Antibody Fv variants against a molybdopterin synthase sulfur carrier subunit

The target was the molybdopterin synthase sulfur carrier subunit from unclassified Candidatus Eisenbacteria.

Target sequence: MRITVLFFAQARERAGRPSLALELPDGSRVADARAAIARRYPALEALWPHLALAVDGVLVSGDATLHTDAELALLPPVSGG

Starting Fv, with heavy (H:) and light (L:) chains each numbered sequentially: VH: QVQLVQSGAEVKKPGSSVKVSCKASGGDFRDYYLHWVRQAPGQGLEWIGRILPFVGRTNYNQKFKGRATITADKSTSTAYMELSSLRSEDTAVYYCARRDLFKTFGLAYWGQGTLVTVSS VL: QIQLTQSPSSLSASVGDRVTITCSASSSVKGMYWYQQKPGKAPKAWIYYTSNLESGVPSRFSGSGSGTDYTLTISSLQPEDFATYYCQQFHIRGATFGGGTKVEIK

Here is the predicted structure of the unmutated complex.
Amino acid sequence: MRITVLFFAQARERAGRPSLALELPDGSRVADARAAIARRYPALEALWPHLALAVDGVLVSGDATLHTDAELALLPPVSGG
Amino acid sequence: QVQLVQSGAEVKKPGSSVKVSCKASGGDFRDYYLHWVRQAPGQGLEWIGRILPFVGRTNYNQKFKGRATITADKSTSTAYMELSSLRSEDTAVYYCARRDLFKTFGLAYWGQGTLVTVSS
Amino acid sequence: QIQLTQSPSSLSASVGDRVTITCSASSSVKGMYWYQQKPGKAPKAWIYYTSNLESGVPSRFSGSGSGTDYTLTISSLQPEDFATYYCQQFHIRGATFGGGTKVEIK
């Protein structure tokens, strides 16, 4: 299945791109996508403990199941200003 | 400042189409969802659909599937909602609303609304 | 998809009263959002992700709940709280609003 990964703020800066089309086995979970992204983008390592994750704009845990064309957002904490 | 400015009121005949615009200013057009919500006179809020303007991906309320089309033009920071095959029950105020995941997690910014009147 | 049922549909209360508005979802949701709307105006974001007040919302407002059952509470109703309140949730590929609760001051 194919999903769209969306990088916001610091995650976008460290990934060097605003989005990624990611291919995963059918039935993959958010944690599986996280692992694949982490391997591809080591610059995100320091952010991972602070990232919130959302699927189609809904905050999720690593246990959440992904669907075809899911929009997985990596949301770093909002700093002032 | 974040602002959403919508196109002006429209009077339409049944069976025609309407296209409402929503020009966004403030923030990065890539960093939020734009939602469309309507409200018939004396009635509640009804979700029509949304777009992620940067990607162009849309999702619709099943009630409007086949009649509603949401688009965005990144170069002008403008979103559009087109509703076809208009009926009298489509008379409503149509709002665009922004969901900014970095400042709030709800529909924090609303356009002024666009009254669409469908009359025979 | 997920339907939201607000209760009551309207209420009338006196200044100083404690007011509670309920919102029930047809299946479990991850959080609830609340909006205040006054006549002739666009809705205003009021409470996000169940219990967080938007900037400028008075502390007499609170939100709570989990799973399918959520509430908005006004601890001491004020004249400026006359409005209609809507609950709203986001689900995968969509969103829904509750039917609204009109709050009138006696």

All structures and changes in binding were computed, not measured.

With lysine in place of H:Leu52 in CDR-H2 and leucine in place of L:Arg93 in CDR-L3, predicted affinity for the target fell. Neither the starting Fv nor this variant could be placed reliably on the target, so contacts offered no explanation, and the effects of the two edits could not be separated. The starting Fv remained the working design.

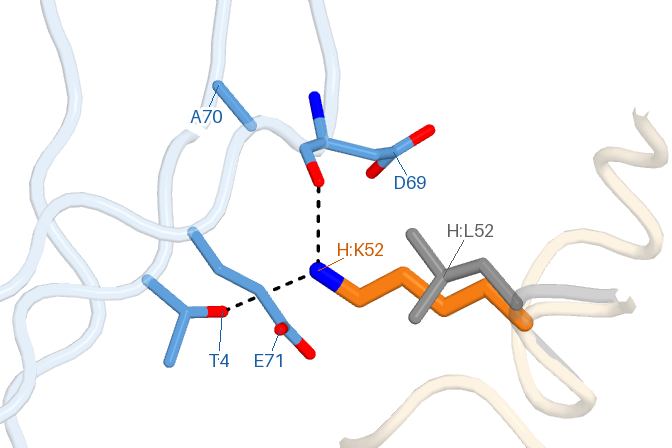
Lysine (orange) in place of H:Leu52 (gray, overlaid on the new pose), with target Thr4, Asp69, Ala70 and Glu71 (blue). Throughout, dashed lines are the polar contacts of just the one model drawn; the text goes by what most predictions agree on, which may be fewer bonds.

The variant with glycine in place of H:Arg99 in CDR-H3 and leucine in place of L:Arg93, set against the working design, was a weaker predicted binder. It removed two positive charges and may have made CDR-H3 more flexible, but its binding mode was uncertain and neither edit could be singled out. Both were dropped.

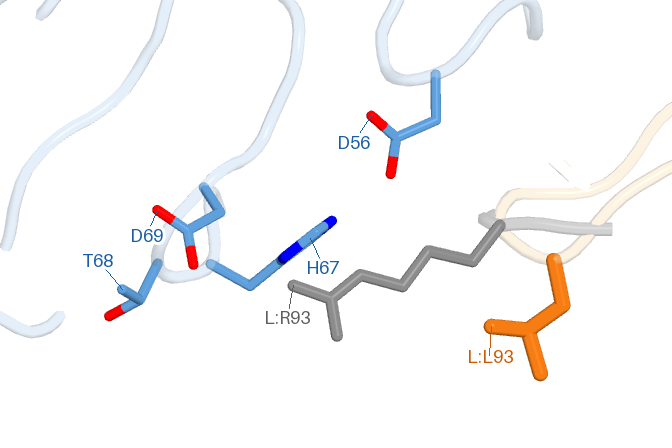
Leucine in place of L:Arg93, with target Asp56, His67, Thr68 and Asp69.

If lysine alone was introduced in place of L:Arg93, the prediction was that binding would probably weaken. Lysine kept the positive charge while replacing the flat guanidinium group with an amine. No dependable contacts were available to interpret the difference, and arginine stayed.

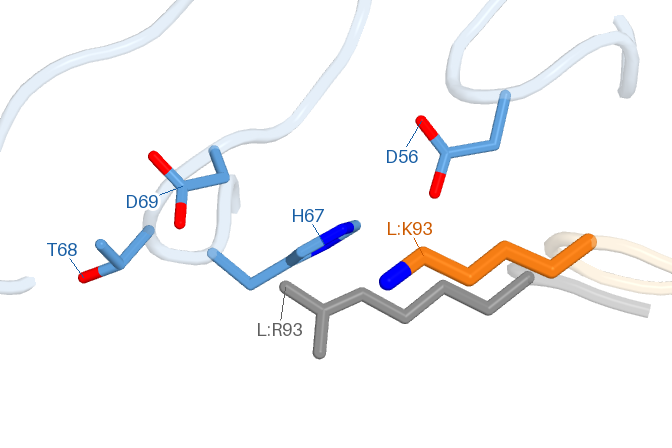
Lysine in place of L:Arg93, with target Asp56, His67, Thr68 and Asp69.

With methionine in place of H:Asp31 in CDR-H1, modelled affinity fell. The edit exchanged a short acidic side chain for a longer hydrophobic one. This suggested a use for the carboxylate, although neither complex was defined well enough to identify a partner. Aspartate was retained.

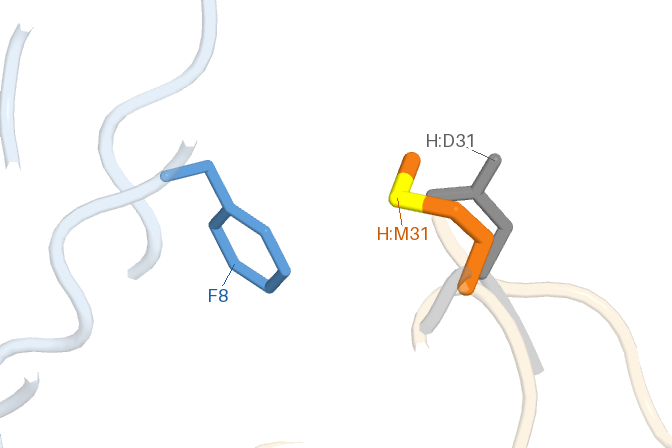
Methionine in place of H:Asp31, with target Phe8 and the earlier binder overlaid on the new pose.

The variant with glutamate in place of L:Arg93 was predicted to be a weaker binder than the working design and was set aside. Its position on the target was unresolved, but the outcome suggested that simply reversing the charge at this CDR-L3 position did not suit the site.

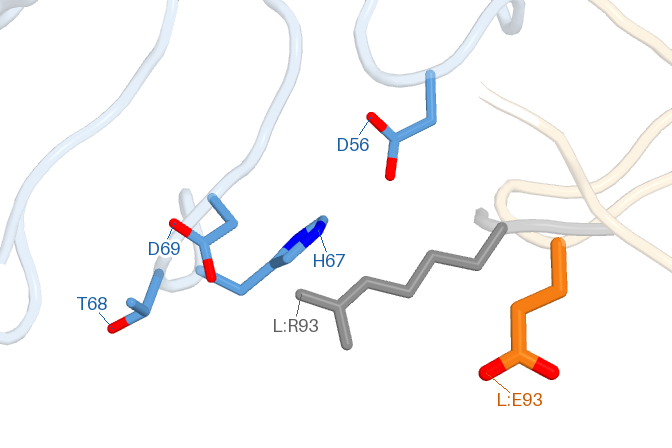
Glutamate in place of L:Arg93, with target Asp56, His67, Thr68 and Asp69.

When tyrosine was introduced in place of H:Arg57 in CDR-H2, binding was expected to weaken. A neutral aromatic ring may have been a poor substitute for the charge and reach of arginine, though there were no trustworthy contacts to confirm this. The edit was not kept.

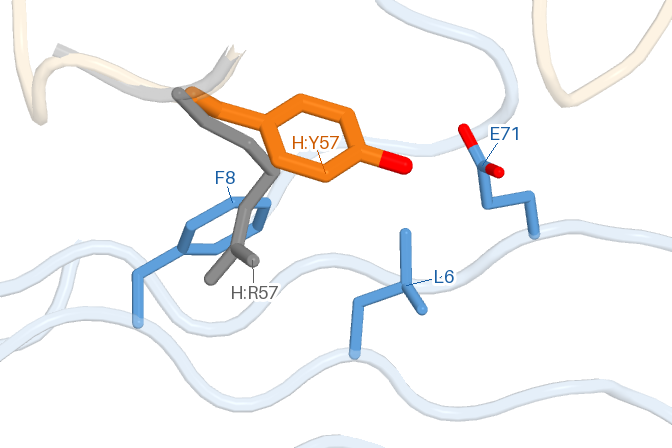
Tyrosine in place of H:Arg57, with target Leu6, Phe8 and Glu71 and the earlier binder overlaid on the new pose.

With leucine in place of H:Val55, also in CDR-H2, predicted affinity held steady. A somewhat larger aliphatic side chain appeared to be tolerated, but the orientation of the Fv on the target remained uncertain. The working design kept valine.

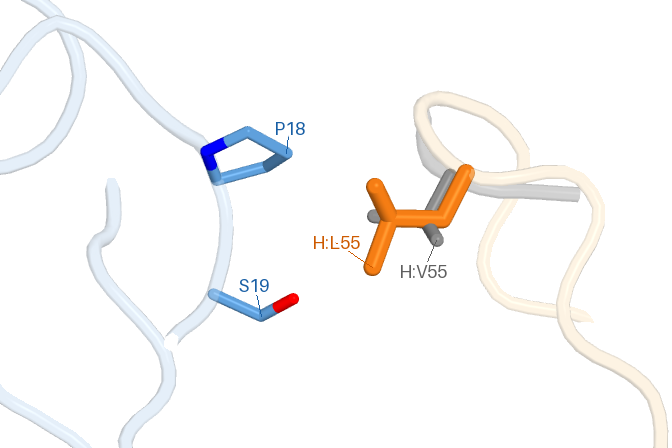
Leucine in place of H:Val55, with target Pro18 and Ser19 and the earlier binder overlaid on the new pose.

The variant with tryptophan in place of H:Val55, set against the working design, was a weaker computed binder and was discarded. Together with the leucine result, this suggested a limit on bulk at the position, an inference made without a reliable structure of either complex.

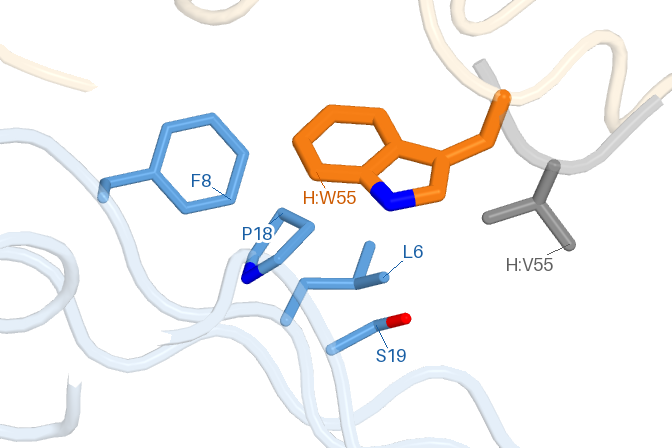
Tryptophan in place of H:Val55, with target Leu6, Phe8, Pro18 and Ser19.

If tryptophan was introduced in place of L:Tyr49 in CDR-L2, binding was predicted to stay about the same. One aromatic side chain seemed to serve as well as the other, and neither gave a well-defined complex. Tyrosine was retained.

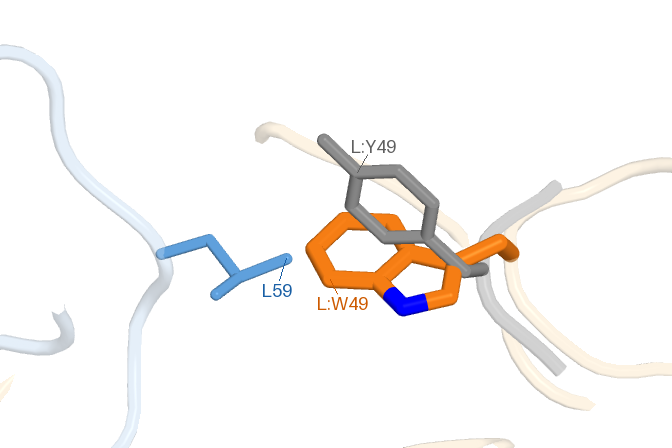
Tryptophan in place of L:Tyr49, with target Leu59.

With aspartate in place of L:Ile92 and asparagine in place of L:Arg93, both in CDR-L3, predicted affinity rose sharply. Unlike the starting Fv, this variant adopted a well-defined position on the target. L:Asn93 lay against target Asp56, and their backbones formed a hydrogen bond. L:Asp92 brought its negative charge close to that same target residue, an arrangement that is normally repulsive and did not explain the gain.

A compact, neutral residue at L:93 may have let the loop backbone approach the target in a way that arginine, lysine and glutamate did not. Neither edit was tested alone, however, so the gain belonged to the pair. Both were carried into the working design.

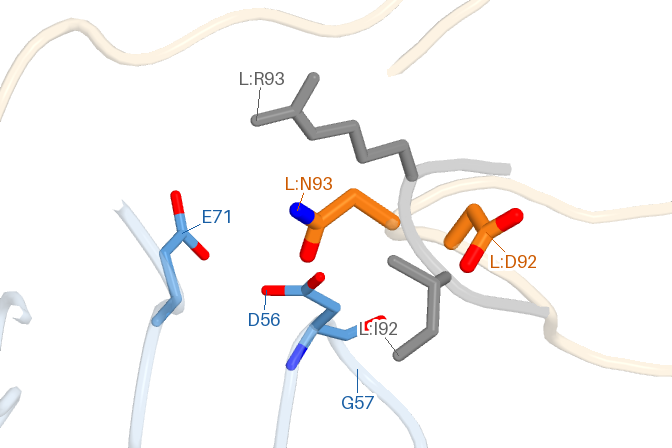
Aspartate in place of L:Ile92 and asparagine in place of L:Arg93, with target Asp56, Gly57 and Glu71 and the earlier binder overlaid on the new pose.

The variant with asparagine in place of H:Arg99, set against the new working design, was a far weaker predicted binder. The arginine had formed a hydrogen bond to the backbone of target Gly57, whereas with asparagine the whole binding mode became uncertain. The contacts could not show whether that bond mattered in itself; the short polar side chain may instead have disturbed the shape of CDR-H3. Arginine stayed.

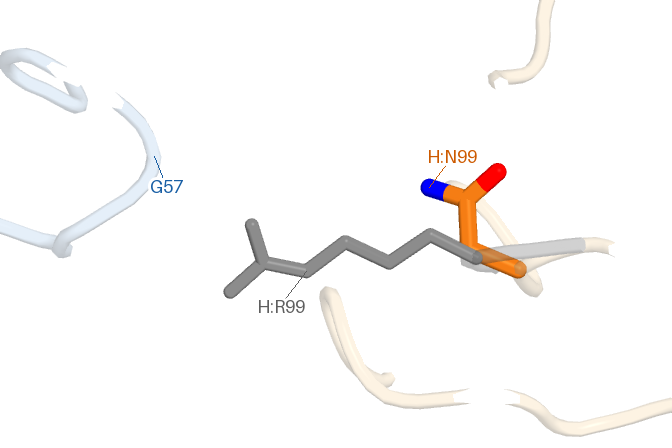
Asparagine in place of H:Arg99, with target Gly57.

When methionine was introduced in place of H:Phe54 in CDR-H2, binding was predicted to improve. Phenylalanine had rested only against target Pro18. Methionine kept that contact and also reached target Leu6, Phe8 and Arg12, while nearby H:Leu52 gained contact with target Phe8. A flexible, unbranched side chain probably followed this largely hydrophobic surface more closely than a rigid ring could. The edit joined the working design.

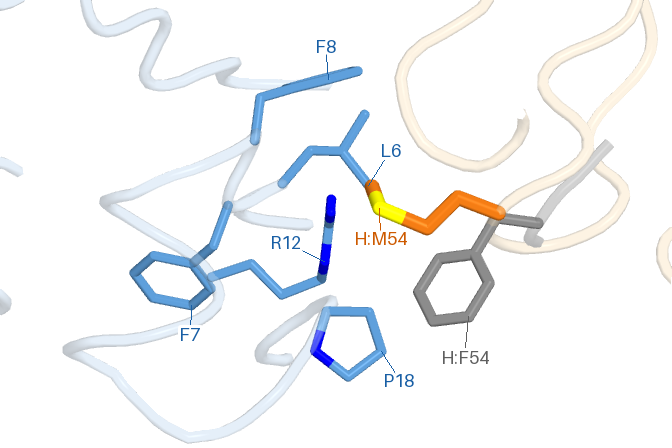
Methionine in place of H:Phe54, with target Leu6, Phe7, Phe8, Arg12 and Pro18.

With glycine in place of H:Arg30 in CDR-H1 and valine in place of L:Phe90 in CDR-L3, computed affinity fell steeply. H:Arg30 had lain against Arg12 in a target helix despite their like charges, and L:Phe90 had only grazed target Gly57 and Val58. After the edits, the Fv could no longer be placed reliably. Lost packing, a more flexible CDR-H1 or poorer support for CDR-L3 could each have contributed, and the paired edits did not distinguish among them. Neither was kept.

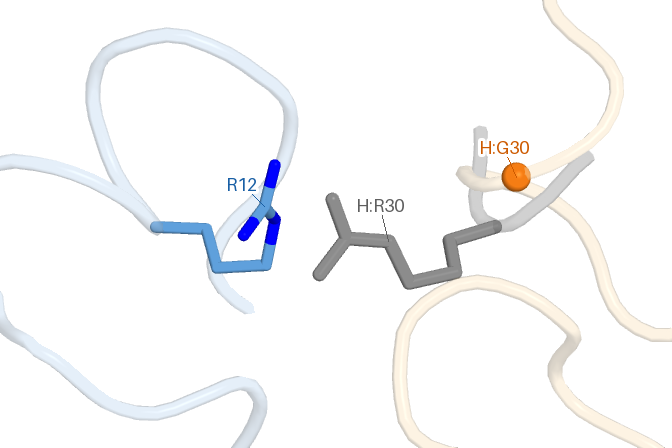
Glycine in place of H:Arg30, with target Arg12.

The variant with valine in place of H:Leu52 was a stronger predicted binder than the working design. Leucine had contacted Leu6 and Phe8 on a target strand, whereas valine touched only Phe8. Elsewhere, L:Asn93 gained a hydrogen bond to the backbone of target Gly57, and H:Asp31 lost its contact with target Phe8. The smaller side chain may have allowed the Fv to settle differently, trading local packing for a better fit at CDR-L3. Valine was carried forward.

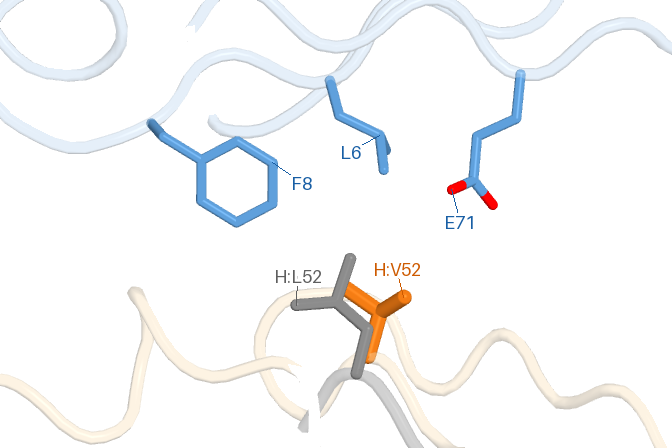
Valine in place of H:Leu52, with target Leu6, Phe8 and Glu71.

If glutamine was introduced in place of H:Arg99, binding was expected to stay about the same. The hydrogen bond from arginine to the backbone of target Gly57 disappeared, and glutamine made no persistent contact with the target. H:Phe102, however, gained contact with target Leu75, which may have compensated. The hydrogen bond thus appeared dispensable, and the contacts did not explain why asparagine, just one methylene shorter than glutamine, had fared so much worse. The working design kept arginine.

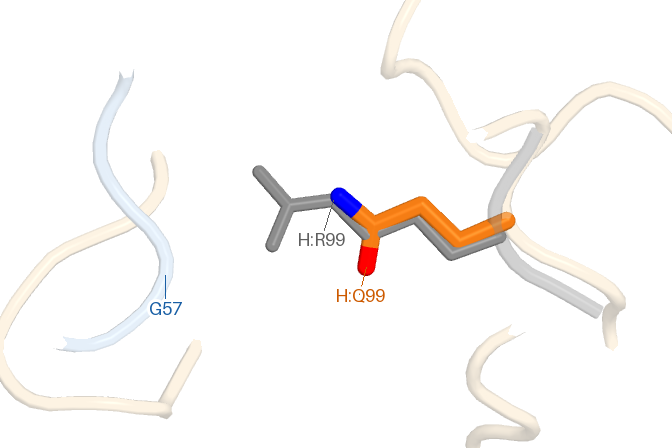
Glutamine in place of H:Arg99, with target Gly57.

The best design overall carried valine in place of H:Leu52, methionine in place of H:Phe54, aspartate in place of L:Ile92 and asparagine in place of L:Arg93. It was predicted to bind far better than the starting Fv, and its modelled interface was well defined.

Final sequence: VH: QVQLVQSGAEVKKPGSSVKVSCKASGGDFRDYYLHWVRQAPGQGLEWIGRIVPMVGRTNYNQKFKGRATITADKSTSTAYMELSSLRSEDTAVYYCARRDLFKTFGLAYWGQGTLVTVSS VL: QIQLTQSPSSLSASVGDRVTITCSASSSVKGMYWYQQKPGKAPKAWIYYTSNLESGVPSRFSGSGSGTDYTLTISSLQPEDFATYYCQQFHDNGATFGGGTKVEIK

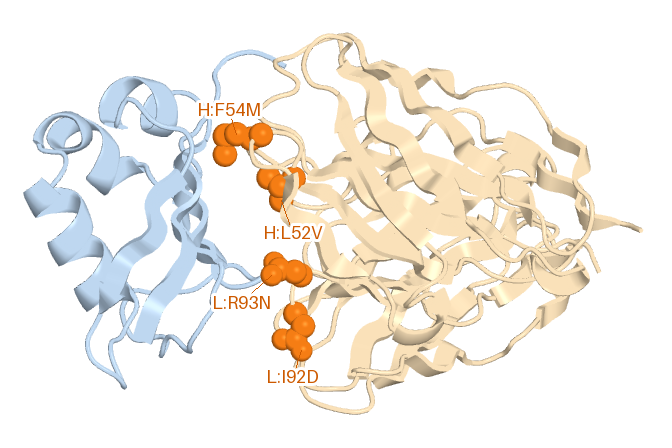
The whole final complex, with the target in pale blue, the binder in pale orange and the side chains that differ from the start as orange spheres.

Overall, the predictions favored hydrophobic side chains of modest bulk over the target strand bearing Leu6 and Phe8. These were a small valine at H:52, a flexible methionine at H:54 that also reached target Arg12 and Pro18, and valine at H:55, where leucine had been equivalent in the starting Fv. H:Tyr33 and H:Leu101 added contacts with target Phe8, while H:Leu101, H:Phe102 and H:Phe105 together covered target Ala9, Leu59, Leu75, Pro76 and Val78. These four binder positions were not varied.

Around this hydrophobic center, the favored design paired opposite charges, with H:Asp28 and H:Asp31 forming salt bridges to target Arg12, and H:Arg50 and H:Arg57 to target Glu71. At the target loop containing Asp56 and Gly57, the predictions favored L:Asp92 and L:Asn93 as a pair, with the asparagine residue hydrogen bonding to the target backbone. Arginine and glutamine served about equally at H:99.

The predictions disfavored methionine at H:31, tryptophan at H:55, tyrosine at H:57, and glutamate or probably lysine at L:93, all tested in the starting Fv. Leucine at L:93 lost ground when combined with lysine at H:52 or glycine at H:99. The edits most clearly to be avoided, each predicted to unsettle an established binding mode, were asparagine at H:99 and the joint shortening of H:Arg30 and L:Phe90.